Scientist: The target is the MmcQ-like protein from Actinomycetes: MTPQELSECALELPGTLDDEAFGPGATVFKVEGKVFAILQDETDSQPAQVTLKCAPDLALHLRDQYPAVGPGYHVNKRHWNTVVLDSTIPSPEVREMVEHSWDRVVAGMTKAARDRLTLQRG

The starting minibinder is: MSKKEELKKRAREPFLIILPSAVYLKQVDAEEANDEGYNPKETKKTIKEGIKELEKLKKELKEELEKEEDPEVEKLYKAVKKVIKKAKKVL

Predicted starting complex, target first:
């Protein structure tokens, strides 16, 4: 999955907005003001990567299953993974990781926030 | 490598470090806050170090703009200023 394809996948999720909040080369994807994906462009020293929230047990399983999956970069390492976008993980599986992150963030929201998302769906 | 390209490269690492650190610091939920690895003091230290590097870069960018107008250098200068301001608000 390319960084562009990841961005498109994230933006398809209900209530998602993107933002280059901290300058060029990095995009955050938010739902109800909460970040669920941090997409960071390739640099000379780092490949393109996305940081996603994940249930702690699943996070460990994904790290064991995929060399491209590691502990979250500068975030909580138990609850976030960083996924290198080097095309070694099948695109459908990366989509599932993005959707899972959105689900985890939404599940941690107040009832009022979840209700606003439902109203936007009509 | 031109001076402009050198300055662009120097901005990348601080931007890549500050963003996730700031997201984590502002967005930690109760589950994450109770986690043994939660360390907001170290996260703030990481952000402060990144700001220090960006302050040095900001000065050099201003000096380059005083020598010659350049839209790409001006764009980077404005981006660096914005990131410093946002990062300081998180502290």
């Amino acid at each position: 999955m390319t960084p562009q394809e990841l961005s498109e996948c994230a933006l398809e999720l209900p209530g998602t907005l993107d933002d280059e909040a901290f300058g060029p080369g990095a995009t955050v994807f938010k739902v109800e003001g909460k970040v669920f994906a941090i997409l960071q462009d390739e640099t000379d020293s780092q490949p393109a990567q996305v940081t996603l929230k994940c249930a702690p047990d699943l996070a460990l399983h994904l790290r064991d299953q995929y060399p491209a999956v590691g502990p979250g970069y500068h975030v909580n390492k138990r609850h976030w993974n960083t996924v290198v976008l080097d095309s070694t993980i099948p695109s459908p599986e990366v989509r599932e990781m993005v959707e899972h992150s959105w689900d985890r963030v939404v599940a941690g929201m107040t009832k009022a926030a979840r209700d606003r998302l439902t109203l936007q769906r009509g | 490598m031109s001076k402009k390209e050198e300055l662009k490269k120097r901005a990348r690492e601080p931007f890549l470090i500050i963003l996730p650190s700031a997201v984590y610091l502002k967005q930690v939920d109760a589950e994450e806050a109770n986690d043994e690895g939660y360390n907001p003091k170290e996260t703030k230290k990481t952000i402060k170090e990144g700001i220090k590097e960006l302050e040095k870069l900001k000065k050099e960018l201003k000096e380059e703009l005083e020598k010659e107008e350049d839209p790409e250098v001006e764009k980077l200068y404005k981006a660096v200023k914005k990131v410093i301001k946002k990062a300081k608000k998180v502290l």

Colleague: All structures and binding outcomes here are computed, not measured.

Scientist: The first mutant puts asparagine in place of Ile18 and phenylalanine in place of Tyr24, in binder helix 1. Ile18 touches target Phe22; Tyr24 meets target Val75 and hydrogen-bonds to Asn76. Does this improve binding, or is it a liability?

Colleague: It's a large predicted liability, with no reliable bound structure. Losing a nonpolar contact, the tyrosine hydroxyl or both could be responsible.

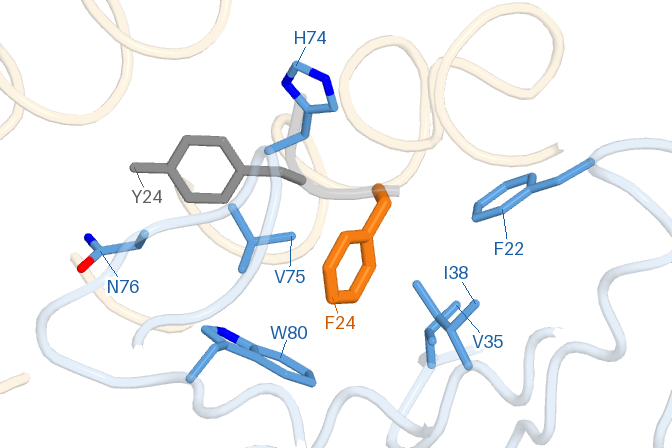
Phenylalanine in place of Tyr24 near target Val75 and Asn76, with the old side chain gray, the new orange and the target blue. These views use one predicted model apiece and draw its polar contacts as dashes; the text goes by what most predictions agree on, which may be fewer bonds.

Scientist: Next is valine in place of Ser21, which grazes target His74, and leucine in place of helix 2's Glu32, which contacts target Lys53, His79 and Trp80. Gain, loss, or wash?

Colleague: A predicted loss, and the binder's placement is uncertain. Leucine cannot replace the salt bridge to Lys53 or the hydrogen bond to Trp80, which may contribute.

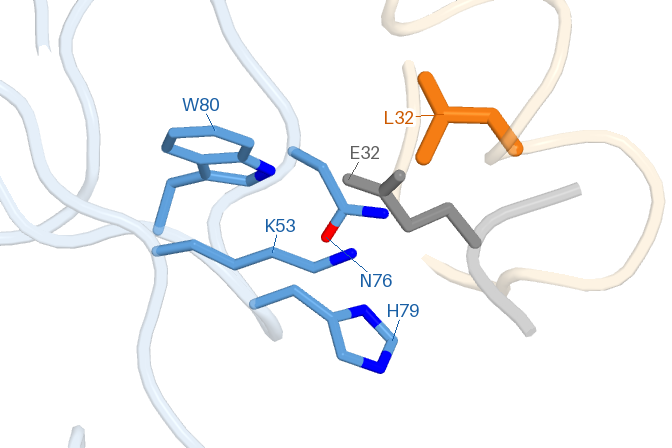
Leucine in place of Glu32, near target Lys53, His79 and Trp80.

Scientist: Take threonine in place of Arg12 and tyrosine in place of loop residue Asp35. The originals form salt bridges with target Asp44 and Arg78, respectively. How does that stack up against the start?

Colleague: Roughly level in the predictions. Thr12 touches target Thr43, and Tyr35 meets target Asn76 and Arg78. Both bridges go, so they seem dispensable here.

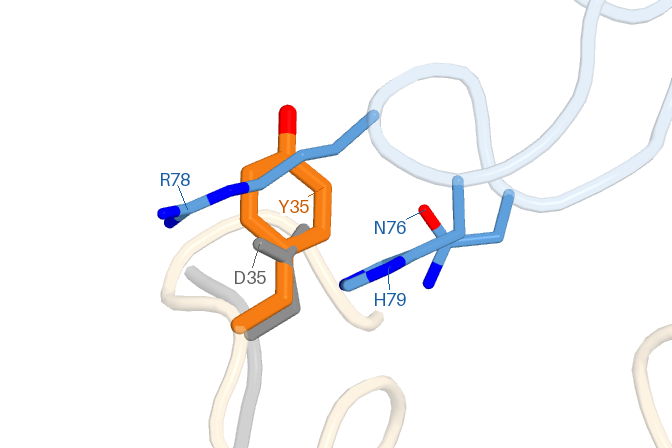
Tyrosine in place of Asp35, near target Asn76 and Arg78.

Scientist: In helix 1, Glu13 has no steady partner, while Val23 rests against target Val35 and Ile38. Does aspartate in place of Glu13, with alanine in place of Val23, reduce affinity?

Colleague: Yes, predicted affinity decreases, and no dependable pose emerges. Alanine may be too small to cover those nonpolar strand residues, though its effect isn't isolated.

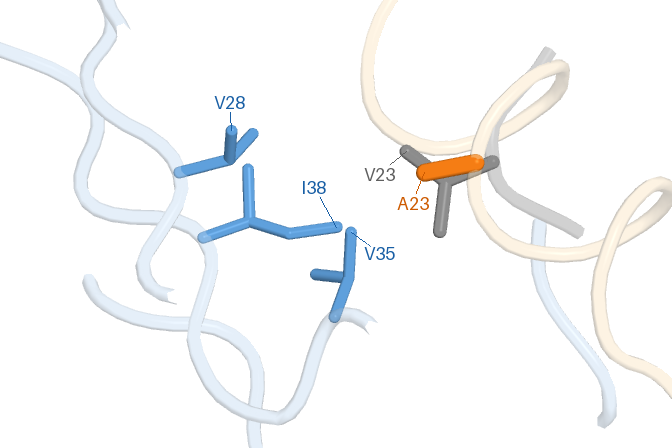
Alanine in place of Val23, near target Val35 and Ile38.

Scientist: Now histidine in place of Tyr24, the partner of target Val75 and Asn76, and glutamate in place of loop residue Gln27, which touches target Lys34 and hydrogen-bonds to Val35's backbone. Improvement or liability?

Colleague: Neither; it's predicted to be neutral. His24 keeps both partners and hydrogen-bonds to Asn76's backbone, so another polar ring seems acceptable. Glu27 retains only packing against Val35.

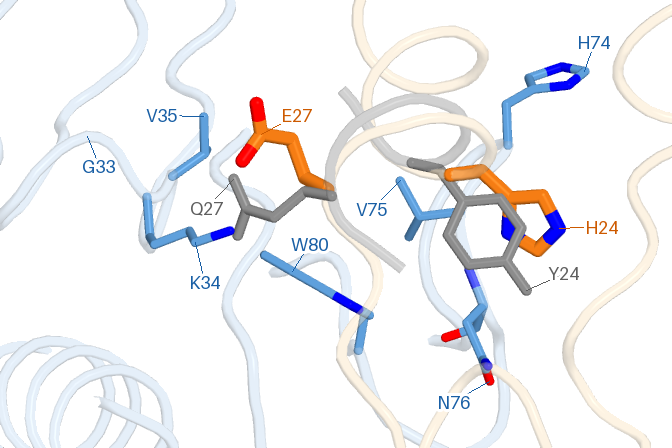
Histidine in place of Tyr24 and glutamate in place of Gln27, near target Val35 and Asn76.

Scientist: Quick check on threonine in place of Phe15 and serine in place of Ile17, where helix 1 touches target Pro24 and His74, respectively: gain, loss, or wash?

Colleague: A computed wash. Thr15 has no steady contact, but Ser17 still meets His74, and binder Thr46 joins it, perhaps compensating.

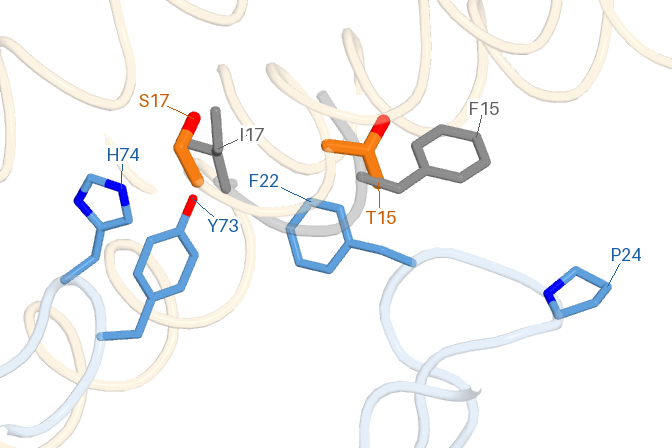
Threonine in place of Phe15 and serine in place of Ile17, near target Pro24 and His74.

Scientist: Consider tyrosine in place of Glu36, a loop residue without a steady partner, and methionine in place of Ala79, which touches target Pro24 from helix 4. How does it compare?

Colleague: About level, as modelled. Tyr36 reaches target Arg78, while Met79 only brushes Pro24, so the added bulk apparently buys little. The start remains the working design.

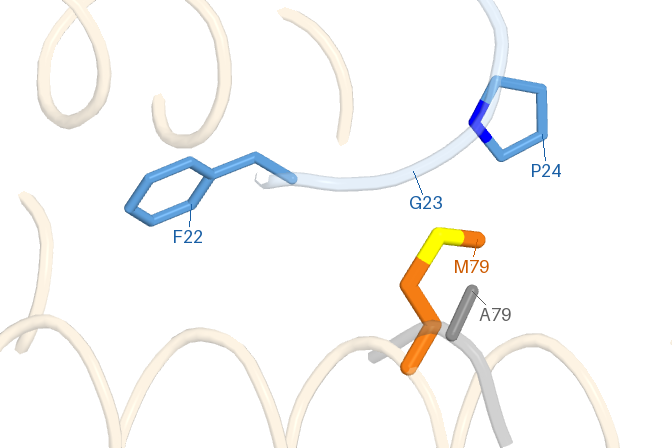
Methionine in place of Ala79, near target Pro24.

Scientist: Binder Pro20, in helix 1, touches target His74, and binder Asp35 meets target Arg78 and His79. Does phenylalanine in place of Pro20, with glutamate in place of Asp35, reduce affinity?

Colleague: No, predicted affinity rises greatly, and this becomes the working design. Phe20 reaches target Ile38, Gln40, Thr51, Tyr73, His74 and Val75. Glu35 keeps the Arg78 salt bridge and adds hydrogen bonds to target Asn76 and His79. Filling that pocket, removing a helix-straining proline and lengthening the acid could all help.

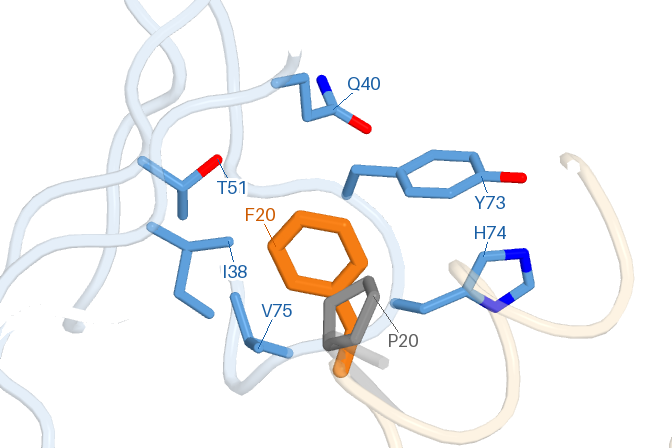
Phenylalanine in place of Pro20, near target Ile38, Thr51 and Tyr73.

Scientist: Then comes histidine in place of Leu16, which lies against target Gln40, and glutamine in place of Glu35, the partner of target Arg78. Does that help or hurt?

Colleague: It's predicted to hurt. His16 hydrogen-bonds to Gln40, and Gln35 to target Asn76, Arg78 and His79, but its salt bridge is gone. Neutral hydrogen bonds may not make up for the charge.

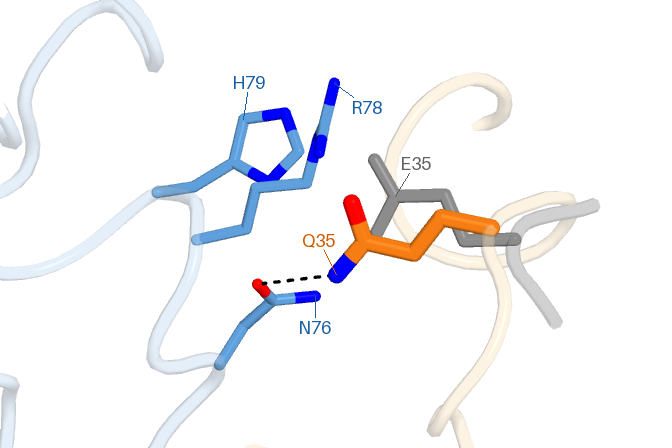
Glutamine in place of Glu35, near target Asn76, Arg78 and His79.

Scientist: What about isoleucine in place of Gln27 and leucine in place of Glu35, loop residues that bond to the target's Val35 backbone and Arg78? Gain, loss, or wash?

Colleague: A large predicted loss. Ile27 still touches Val35, while Leu35 has no lasting contact. Neither side chain can hydrogen-bond, which probably matters at these polar sites.

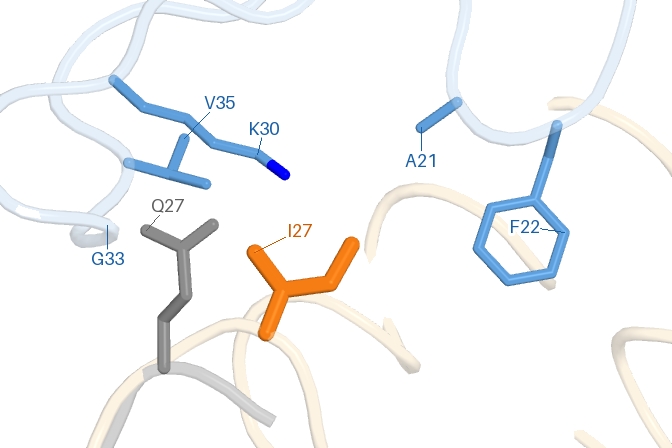
Isoleucine in place of Gln27 near target Val35, with the old binder laid onto the new pose.

Scientist: Suppose we have asparagine in place of Ile17, beside target His74, and threonine in place of Gln27, beside target Lys34 and Val35. Where does that stand against the working design?

Colleague: Behind it, by prediction. Asn17 gains hydrogen bonds to target Tyr73 and His74, but Thr27 only grazes target Val35 and Trp80. Threonine may be too short to hold that strand.

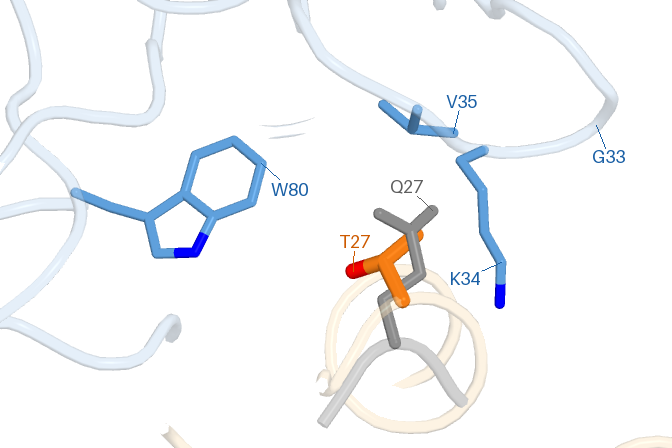
Threonine in place of Gln27, near target Val35 and Trp80.

Scientist: Binder Phe20 fills the pocket by target Ile38 and Tyr73, and helix 4's Lys86 touches target Ala21 and Phe22. Does methionine in place of Phe20, with isoleucine in place of Lys86, lower affinity?

Colleague: No, computed affinity increases greatly, and both changes join the working design. Met20 keeps the pocket contacts except target Gln40, and binder Glu13 and Leu16 now press against Tyr73. Ile86 keeps both partners. Flexible methionine may fit more easily, and isoleucine may suit that nonpolar patch, but I can't divide the credit.

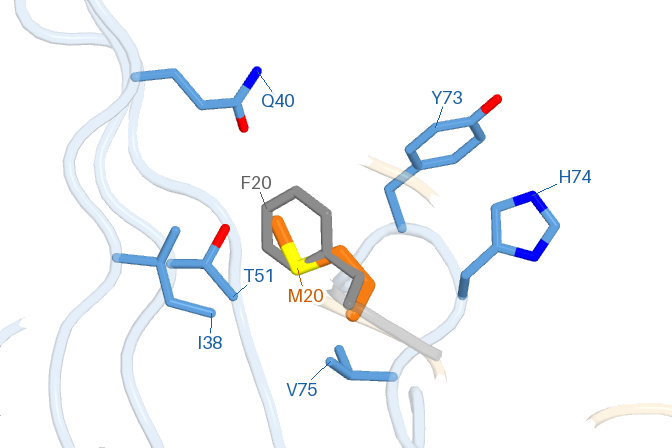
Methionine in place of Phe20, near target Ile38, Thr51 and Tyr73.

Scientist: Next is phenylalanine in place of Leu19, which contacts target Phe22, Val28 and Ile38, and proline in place of Glu32, which pairs with target Lys53. Improvement or liability?

Colleague: A large liability, as predicted for this pair. Phe19 keeps those partners, but binder Ile18 and Ala22 lose Phe22, and Pro32 makes no steady contact. The ring may crowd its neighbors, while proline removes the salt bridge and could distort helix 2.

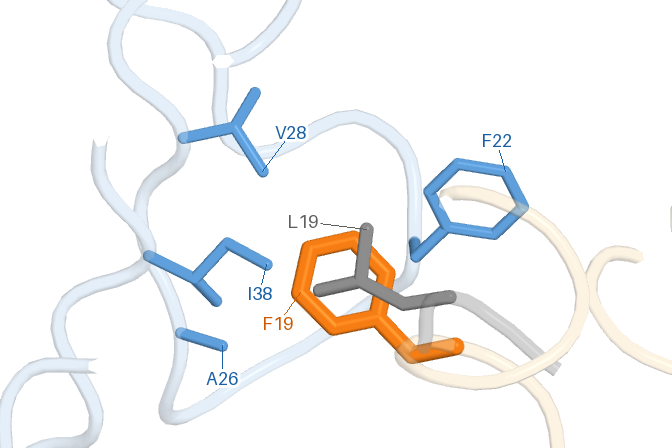
Phenylalanine in place of Leu19, near target Phe22, Val28 and Ile38.

Scientist: A check on glutamine in place of Leu16, which touches target Gln40 and Tyr73, with phenylalanine in place of Met20 in the pocket: gain, loss, or wash?

Colleague: A modelled loss. Phe20 refills the pocket and Gln16 hydrogen-bonds to Gln40, but binder positions 13 and 16 stop packing against Tyr73. Less cover for that ring may be the cost.

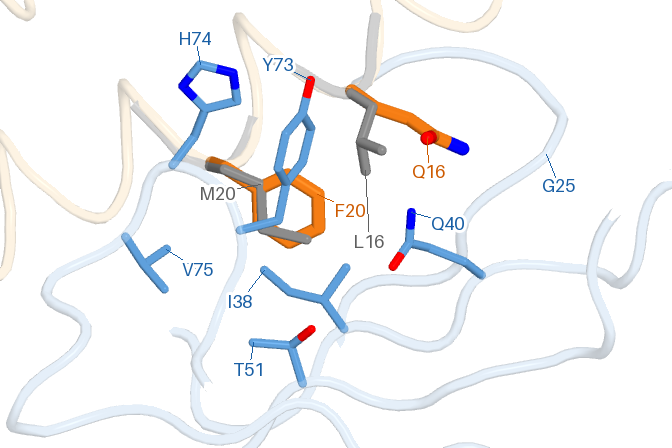
Glutamine in place of Leu16 and phenylalanine in place of Met20, near target Gln40 and Tyr73.

Scientist: Take asparagine in place of helix 1's Lys26, which skims target Lys34, and leucine in place of Glu35, which bonds to target Arg78 and His79. How does this mutant compare?

Colleague: It's predicted to fall far behind. Asn26 still skims Lys34, while Leu35 hardly reaches Arg78. Losing the acid's salt bridge and hydrogen bond is the likelier cause.

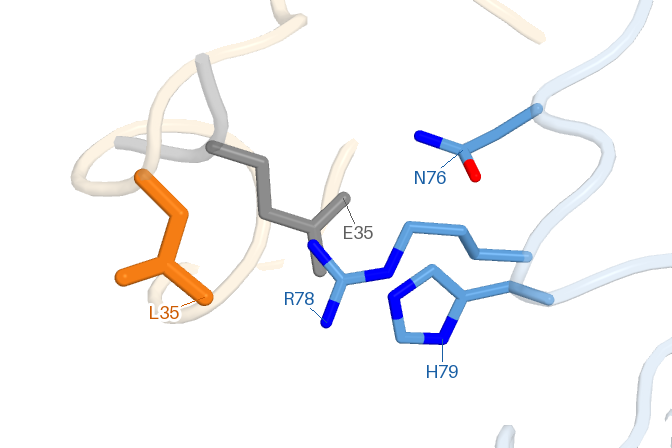
Leucine in place of Glu35, near target Arg78 and His79.

Scientist: Binder Met20 occupies the pocket, and binder Tyr24 lies against target Val75 and Asn76. Does phenylalanine in place of Met20, with methionine in place of Tyr24, reduce affinity?

Colleague: Yes, expected affinity drops. Both positions keep their partners, but binder Glu13, Leu16 and Ile17 lose their packing against target Tyr73. Both returns to phenylalanine loosen that packing, hinting that methionine fits position 20 better.

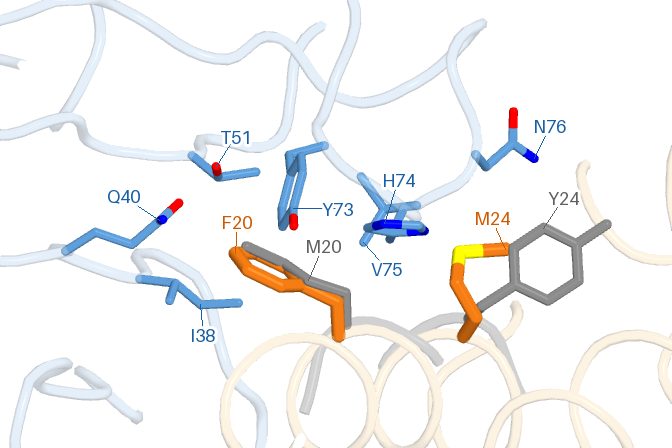
Phenylalanine in place of Met20 and methionine in place of Tyr24, near target Tyr73 and Val75.

Scientist: Now methionine in place of Phe15, which covers target Phe22, Gly23 and Pro24, and methionine in place of Tyr24, beside target Val75 and Asn76. Benefit or liability?

Colleague: A large predicted liability. Met15 loses Pro24 and Met24 keeps its partners, while binder Ile17 and Met20 lose target Tyr73. Flat rings may seat helix 1 better, although threonine at 15 is tolerated in the starting design.

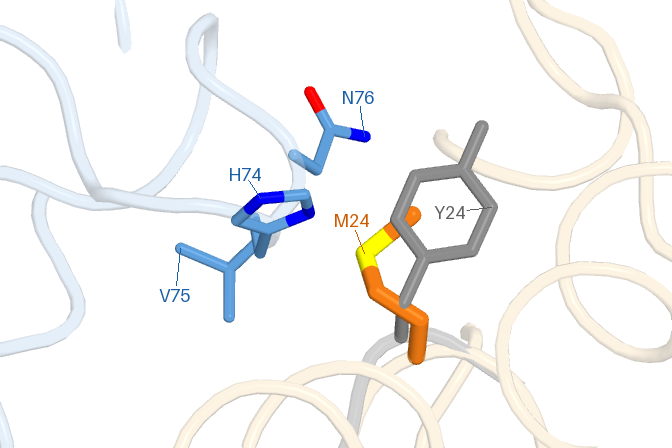
Methionine in place of Tyr24, near target Val75 and Asn76.

Scientist: And leucine in place of Ser21, which just brushes target His74, again with methionine in place of Tyr24, by target Val75 and Asn76? Gain, loss, or wash?

Colleague: A large computed loss. Leu21 settles against His74, and Met24 trades Asn76 for target Trp80. Every mutant with Met24 falls behind, suggesting a preference for a polar ring, though that change never comes alone.

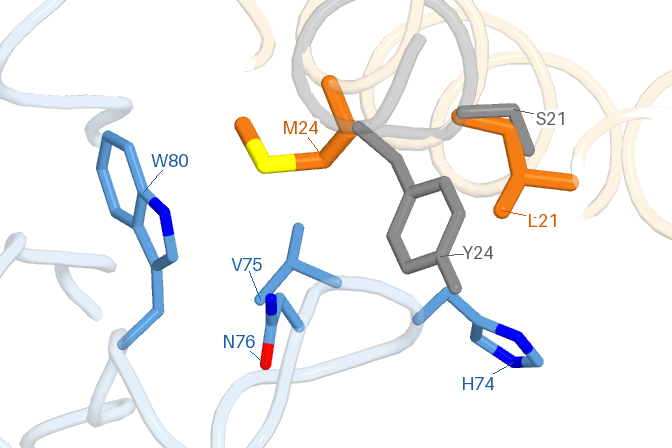
Leucine in place of Ser21 and methionine in place of Tyr24, near target His74 and Trp80.

Scientist: Binder Lys8, in helix 1, has no steady partner, and binder Ile86 touches target Ala21 and Phe22. Does leucine in place of Lys8, with alanine in place of Ile86, reduce affinity?

Colleague: Yes, predicted affinity decreases. Leu8 finds no partner either, and Ala86 keeps only Phe22, so the smaller side chain probably covers too little of that patch.

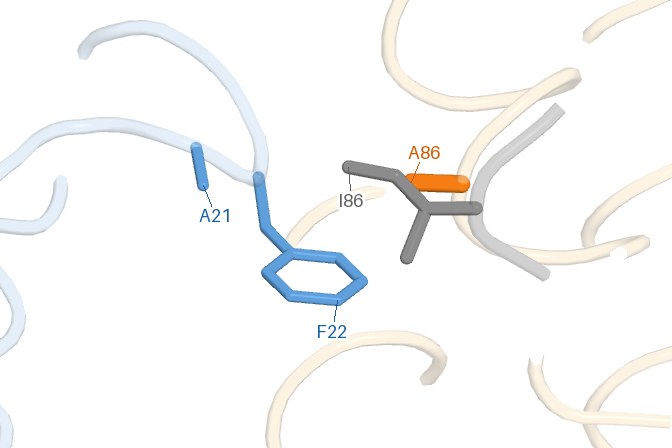
Alanine in place of Ile86, near target Ala21 and Phe22.

Scientist: Which design comes out best overall?

Colleague: The one with methionine in place of Pro20, glutamate in place of Asp35 and isoleucine in place of Lys86. It is predicted to bind far better than the start, with a confidently modelled interface. Its sequence is: MSKKEELKKRAREPFLIILMSAVYLKQVDAEEANEEGYNPKETKKTIKEGIKELEKLKKELKEELEKEEDPEVEKLYKAVKKVIKIAKKVL

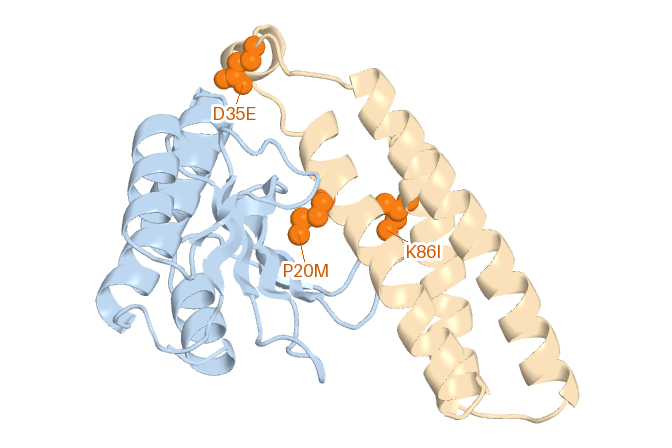
The final complex, with the target pale blue, the binder pale orange and side chains that differ from the start as orange spheres.

Scientist: So what does this target want from a binder?

Colleague: The predictions favor a largely nonpolar face on helix 1. Binder Met20 fills the pocket lined by target Ile38, Thr51, Tyr73, His74 and Val75, with binder Leu16, Ile18, Leu19 and Val23 covering the neighboring surface. From helix 4, a sizeable nonpolar residue such as Ile86 suits target Ala21 and Phe22.

Around that core, they favor polar partners: tyrosine or perhaps histidine at binder position 24 by target Asn76, a long polar side chain at 27 by target Val35, and glutamates at 32 and 35 for target Lys53 and Arg78.

They disfavor shrinking binder positions 23, 27 or 86, enlarging 19, making 16 or 18 polar, putting methionine at 24, and removing either glutamate's charge. Because the changes come in pairs, each single-position preference remains an inference.